Scientist: The target is phosphonoacetate hydrolase: MPDADSSRQIRDSAGNVLQDGDTVTVIKDLKVKGSSFVVKIGTKVKNIRLVEGDHDIDCKIDGFGAMSLKSEFVRKVQD

The starting antibody Fv, its heavy (HC) and light (LC) chains each numbered sequentially, is: VH: QVQLVESGGGLIQPGGSLRLSCAVSGFSISDYAMTWVRQAPGKGLEWVSVILWNGNTYYADSVVGRFTISRDNSKNTLYLQMNSLRAEDTAVYYCASLYYDKNSNRAKLYWGQGTLVTVSS VL: DIQMTQSPSTLSASVGDRVTITCRASQSVDVVLAWYQQKPGKAPKLLIYDTDSLESGVPSRFSGSGSGTEFTLTISSLQPDDFATYYCQQGTYRGILTFGQGTKVDIK

A model of the two together, with the target as the first chain:
Amino acid sequence: MPDADSSRQIRDSAGNVLQDGDTVTVIKDLKVKGSSFVVKIGTKVKNIRLVEGDHDIDCKIDGFGAMSLKSEFVRKVQD
Amino acid sequence: QVQLVESGGGLIQPGGSLRLSCAVSGFSISDYAMTWVRQAPGKGLEWVSVILWNGNTYYADSVVGRFTISRDNSKNTLYLQMNSLRAEDTAVYYCASLYYDKNSNRAKLYWGQGTLVTVSS
Amino acid sequence: DIQMTQSPSTLSASVGDRVTITCRASQSVDVVLAWYQQKPGKAPKLLIYDTDSLESGVPSRFSGSGSGTEFTLTISSLQPDDFATYYCQQGTYRGILTFGQGTKVDIK
Repeated sequence: MPDADSSRQIRDSAGNVLQDGDTVTVIKDLKVKGSSFVVKIGTKVKNIRLVEGDHDIDCKIDGFGAMSLKSEFVRKVQD
Repeated sequence: QVQLVESGGGLIQPGGSLRLSCAVSGFSISDYAMTWVRQAPGKGLEWVSVILWNGNTYYADSVVGRFTISRDNSKNTLYLQMNSLRAEDTAVYYCASLYYDKNSNRAKLYWGQGTLVTVSS
Repeated sequence: DIQMTQSPSTLSASVGDRVTITCRASQSVDVVLAWYQQKPGKAPKLLIYDTDSLESGVPSRFSGSGSGTEFTLTISSLQPDDFATYYCQQGTYRGILTFGQGTKVDIK
């Protein structure tokens, strides 16, 4: 994994560096604030987009739609 | 900002058909679940149907087989095709969206103003 | 399906009264509850989300609490503007929304 900038890299729950377009899996059940929807553990999330802020992953989730996740609650899917 | 505007309501005879529209601005309907909720005069709110961002649809038992939810993402417009209308379908029909607000990192249900459908002889 | 039952169905109260409305779910659920205010001829207005979080712009006299199968909306000091019908609401995985039957609050 290239180490481009250690001060602003976004890393998954295991420390893997994330990039736009990555696929991740959710590592625990995540309730979506303001709704009854729960992103279940093991949900695969494709084509993520990294953003600034507390929830640093923009994505689309089956069963809900567009939302944001925290990188600490996902695991990068490797080849 | 976020605005949902229903149209297409009116007076129709039992057995007739009517198509409701919901024009959306402020976000792309292709990204979220879009929902119809109705309220009969003097009664409570009743969920009618939803179309999820991936296109999957679900219906209340009271309307399944008669109503069809659909959308045109290029026009950012939600539809409800209502066939075989009955007197008990008389209601104000609201469209709503469970929109995700990135500023507060939460979902919020946004509502239109409603459109009245009256099914009467 | 989860059913939501509100109590009371109607109530009358004076300005300044503390008002409590209860919403009971038919099953214990790992979901959160919203409260809406609706005035005649208007769409419902969100008051409380996630059981106890106050929506922006909503007066602090409104509060929510509860867990499991029982939830409450409290108005600490009823005001003339609070004449309305109140609904609890929760949703499911499929975006199916479930509403309580409503509680009409009349100010006397």

Colleague: All the structures and outcomes here are computed predictions, and none is measured in an assay.

Scientist: What happens with HC W53→P and Y100→N?

Colleague: HC W53 lies against target K60, I61, D62 and G65, and HC Y100 against target V32, F64, M67 and S68. The predicted loss is large. No reliable pose emerges, probably because two broad aromatic contacts disappear together.

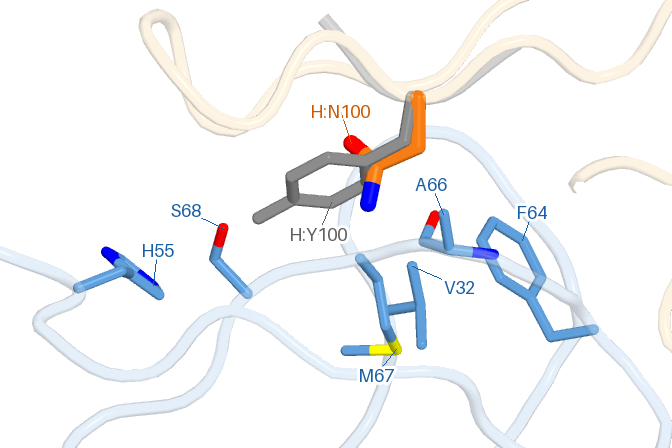
HC Y100→N on the earlier pose, old side chain gray and new orange, with target F64, M67 and S68 in blue. Only one of the repeated predictions is pictured each time, with dashes for its possible hydrogen bonds; the description keeps to bonds found in a majority of the models.

Scientist: And HC Y32→R with LC V32→H?

Colleague: HC Y32 rests on target A66, while LC V32 grazes target S35 and S36. This brings a large predicted loss, with a placement too uncertain to blame either mutation.

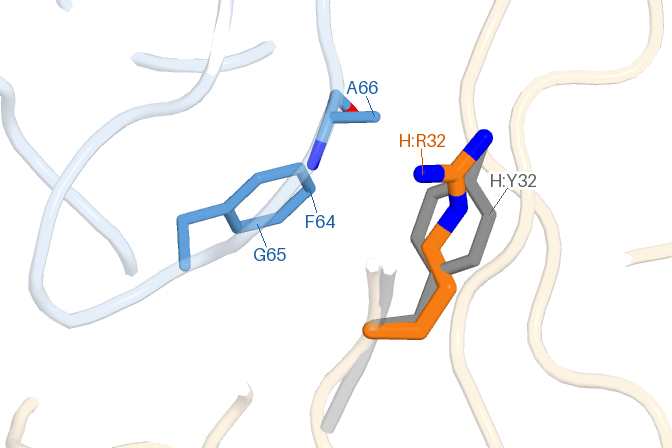
HC Y32→R on the earlier pose, near target F64, G65 and A66.

Scientist: What about HC A33→G?

Colleague: This CDR-H1 alanine just brushes target F64. Predicted binding is essentially unchanged. Glycine brushes it too, so the methyl seems to add little.

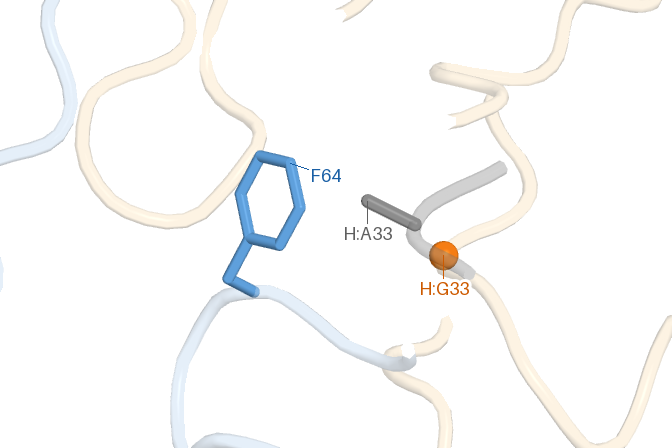
HC A33→G beside target F64.

Scientist: How do HC W53→L and Y100→E fare?

Colleague: The original rings cover target K60 to D62 and the patch around F64, respectively. The pair gives a predicted loss and no dependable pose. Leucine may be too small, and glutamate too polar.

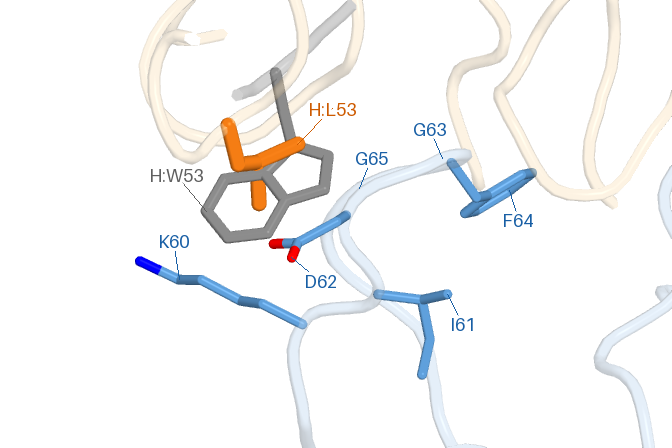
HC W53→L beside target K60 through G65.

Scientist: Suppose the mutation is HC Y32→W?

Colleague: That tyrosine sits against target A66 in the starting complex. A loss is predicted. The pose is uncertain, though the larger ring may not fit.

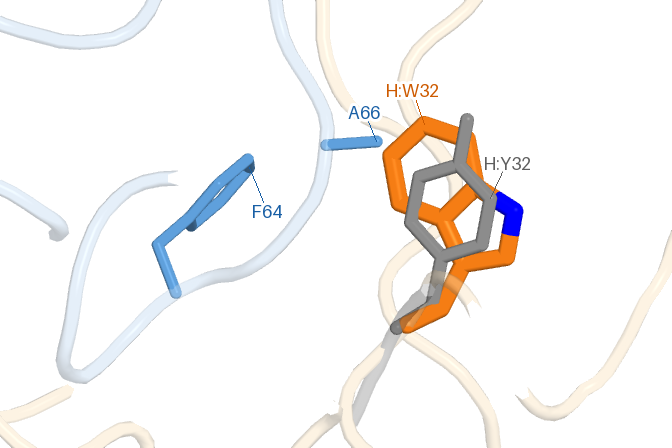
HC Y32→W near target F64 and A66.

Scientist: In CDR-H3, what of HC N105→G with R106→I?

Colleague: The asparagine hydrogen-bonds to target H55, and the arginine leans on target K33. The prediction stays about level. Isoleucine keeps the K33 contact while glycine gives up H55, suggesting that bond is dispensable.

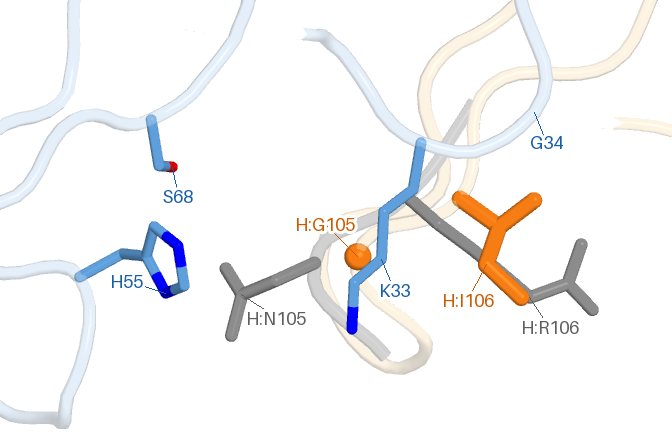
HC N105→G and R106→I near target K33 and H55.

Scientist: And HC Y100→H alone?

Colleague: The tyrosine spans target V32, F64, M67 and S68. Replacing it causes a large predicted loss, without a trustworthy pose. The smaller, more polar histidine probably covers this mostly hydrophobic patch poorly.

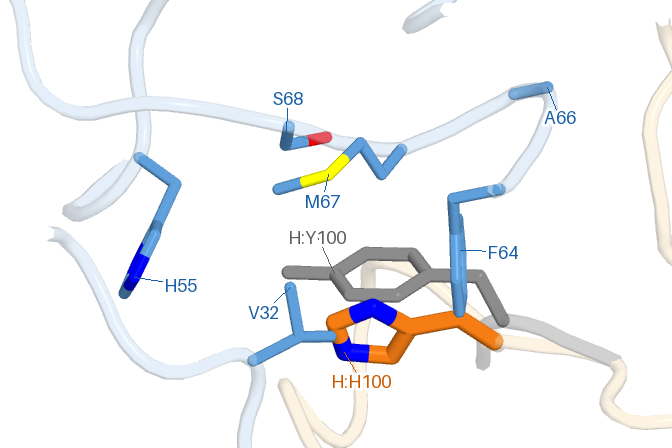
HC Y100→H on the earlier pose, near target V32, F64 and M67.

Scientist: What does a round with HC D31→S and K102→I give?

Colleague: HC D31 forms a salt bridge with target K60, and HC K102 with target D58, despite nearby target R49. The result is a large predicted loss. No pose is convincing, plausibly because both bridges go at once.

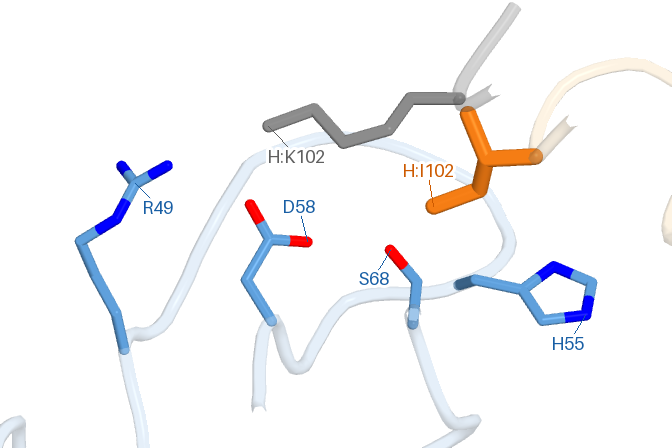
HC K102→I on the earlier pose, near target R49 and D58.

Scientist: How about HC K102→E with A107→T?

Colleague: The lysine pairs with target D58; the alanine touches target F64 and bonds backbone to backbone with target K33. A large loss is predicted, and the pose is unresolved. Glutamate could repel D58, or threonine could crowd the backbone contact.

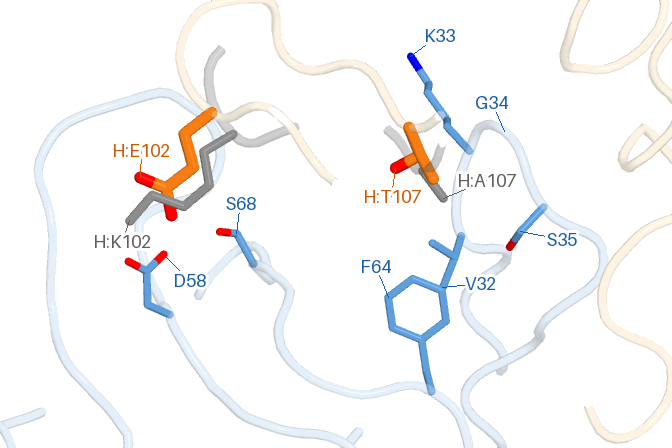
HC A107→T and K102→E on the earlier pose, near target K33, D58 and F64.

Scientist: And HC A33→I with A107→G?

Colleague: Both alanines meet target F64, HC A33 only faintly, and HC A107 also bonds to target K33. The predicted gain is large, making this the best design so far. HC I33 contacts target G63 and F64, with a backbone bond to F64. HC G107 bonds to the backbones of both target K33 and S35, perhaps because losing the methyl lets the loops approach. This round alone cannot apportion credit.

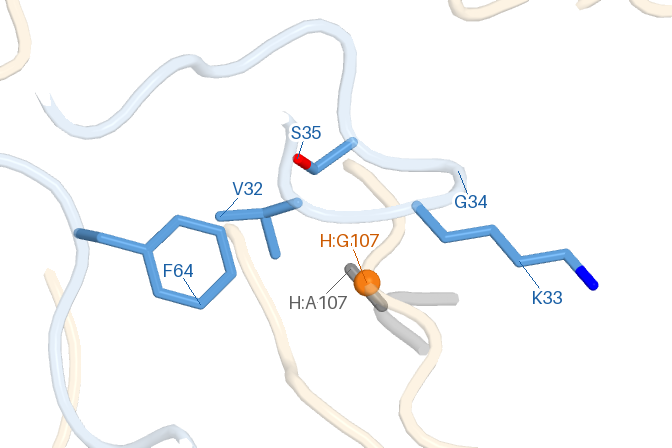
HC A107→G beside target K33, S35 and F64.

Scientist: Carrying both forward, what does LC V32→R do?

Colleague: This CDR-L1 valine now nestles against target K31, S36 and V38. The mutation produces a large predicted loss. Arginine keeps only K31, where like charges probably repel, and HC I33 loses its backbone bond.

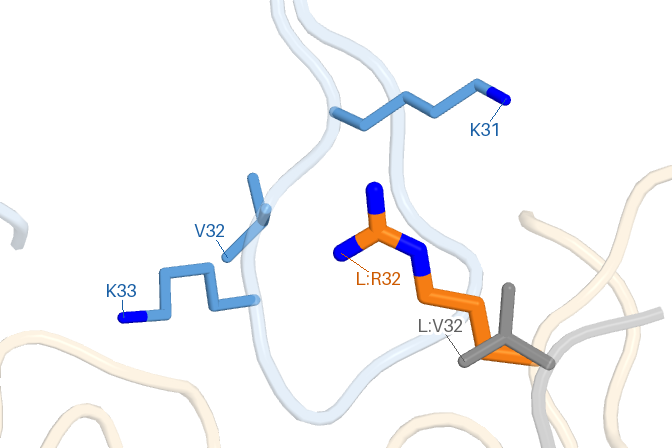
LC V32→R near target K31, V32 and K33, with the old binder laid onto the new pose.

Scientist: What about LC D30→K?

Colleague: The aspartate bridges to target K40 but lies near the like-charged target D29. Reversing the charge gives a predicted loss. Lysine bridges to D29 instead, and several contacts shift elsewhere. The K40 pairing may be worth more, but the contacts don't settle it.

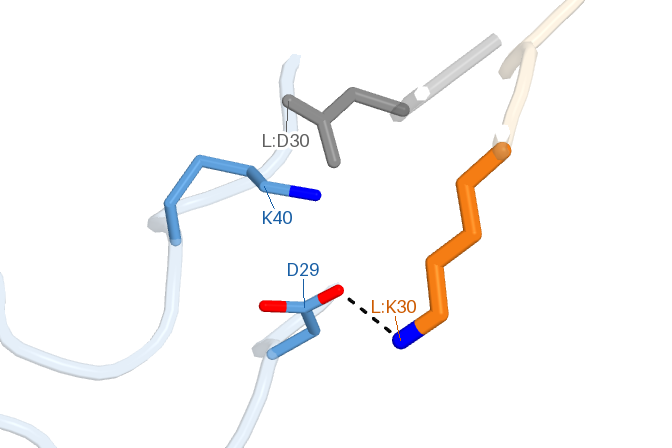
LC D30→K with target D29 and K40.

Scientist: And LC D50→Q, in CDR-L2?

Colleague: The aspartate touches target K33 and hydrogen-bonds with target G34 and S36. There is little predicted change, and it isn't kept. Glutamine reaches target K31 and the backbone of target V32, apparently an even trade.

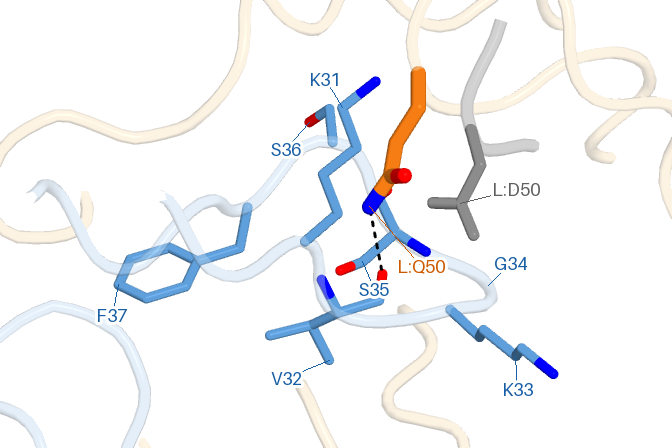
LC D50→Q along target K31 through F37.

Scientist: What follows from the reversion HC I33→A?

Colleague: Isoleucine sits against target G63 and F64. Reverting yields a predicted gain and becomes the best design so far. Alanine retains the F64 contact and backbone bond, while HC Y32 reaches target F64 and HC W53 trades a bond to target I61 for one to D62. Less bulk may let these neighbours settle. Only HC A107→G now differs from the start, so it earns the credit for the advance.

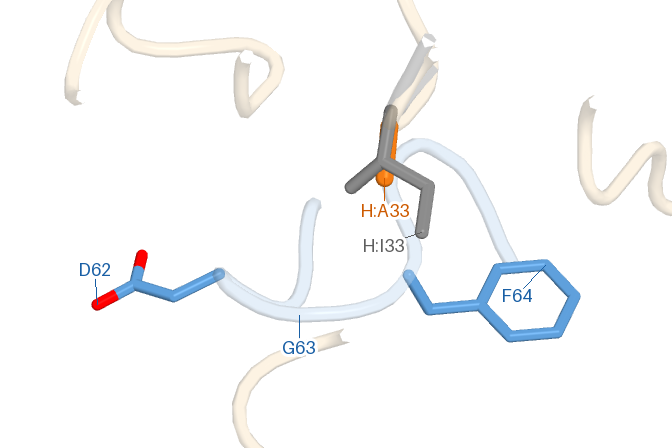
HC I33→A near target D62, G63 and F64.

Scientist: On that design, how do HC S104→T and LC G91→I fare?

Colleague: The serine has no lasting target contact, and the CDR-L3 glycine skims target S36. Together they give a predicted gain, so both join the best design so far. LC I91 presses against target S36 and F37, while HC T104 still lacks a steady partner. Added packing is a plausible cause, though neither mutation is tested alone.

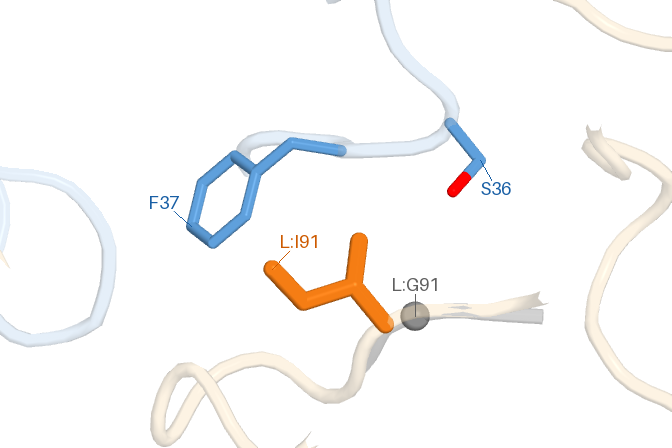
LC G91→I beside target S36 and F37.

Scientist: And LC G95→R in the same loop?

Colleague: That glycine lightly touches target G63. Here the prediction is a loss. Arginine finds no stable partner, and LC Y93's backbone bond to target G63 disappears, as does LC D30's bridge to target K40. The loop may need glycine's flexibility.

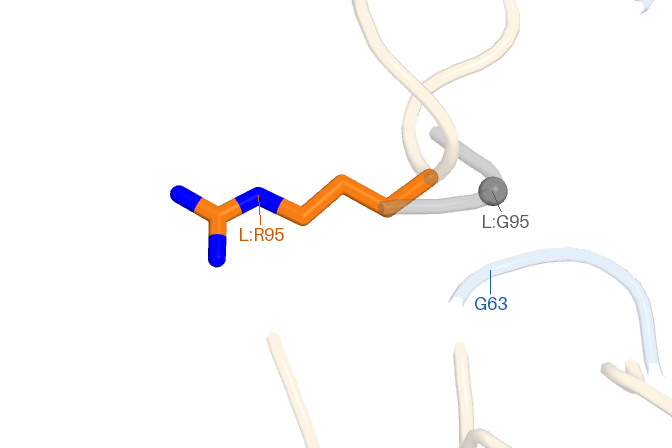
LC G95→R near target G63.

Scientist: What about HC Y100→P with LC L33→V?

Colleague: The tyrosine covers target F64, M67 and S68 and bonds to the S68 backbone; the leucine hardly reaches target S36. A large predicted loss follows, with no clear pose. Removing the aromatic ring is a likely cause, though valine may contribute.

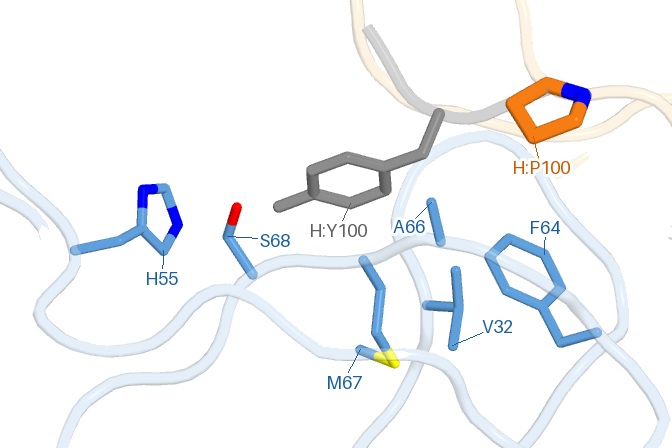
HC Y100→P near target F64, M67 and S68.

Scientist: And HC G107→N with LC R94→K?

Colleague: The glycine bonds to the backbones of target K33 and S35, and the arginine grazes target G63. The pair incurs a large predicted loss. Its placement is uncertain, but asparagine may obstruct the close backbone approach.

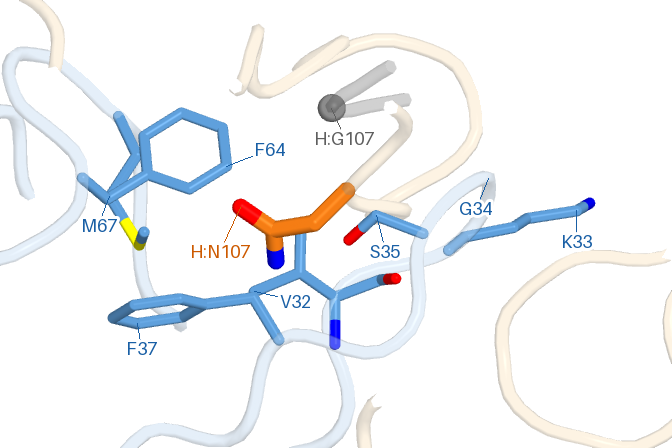
HC G107→N on the earlier pose, near target K33, S35 and F64.

Scientist: Which design is best overall?

Colleague: The one carrying HC S104→T, HC A107→G and LC G91→I, with a confidently modelled interface and a large predicted gain over the start: VH: QVQLVESGGGLIQPGGSLRLSCAVSGFSISDYAMTWVRQAPGKGLEWVSVILWNGNTYYADSVVGRFTISRDNSKNTLYLQMNSLRAEDTAVYYCASLYYDKNTNRGKLYWGQGTLVTVSS VL: DIQMTQSPSTLSASVGDRVTITCRASQSVDVVLAWYQQKPGKAPKLLIYDTDSLESGVPSRFSGSGSGTEFTLTISSLQPDDFATYYCQQITYRGILTFGQGTKVDIK

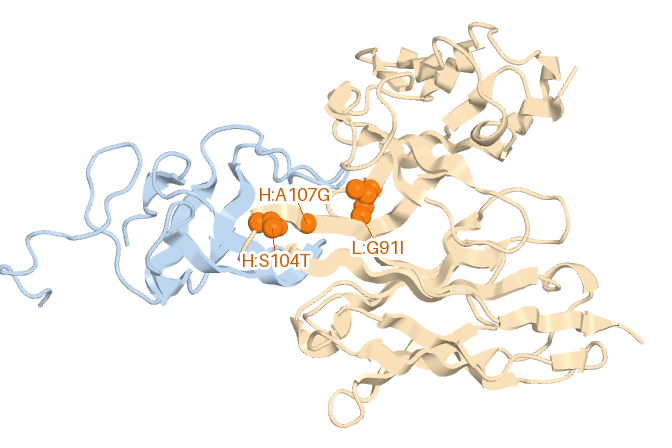
The final complex, target pale blue and binder pale orange, with side chains changed from the start as orange spheres.

Scientist: So what does this target want from a binder?

Colleague: The predictions favor glycine at HC 107, close against the backbone of target K33 to S35, and tyrosine at HC 100 over target F64 and M67. Along target F64 to A66, they prefer tyrosine at HC 32 and a small residue at HC 33.

On evidence from paired mutations only, they also favor tryptophan at HC 53, isoleucine at LC 91 against target S36 and F37, and salt bridges from HC D31 and K102 to target K60 and D58. They disfavor positive charge at LC 30, 32 and 95, added bulk at HC 32 or 107, and every replacement tried for HC Y100.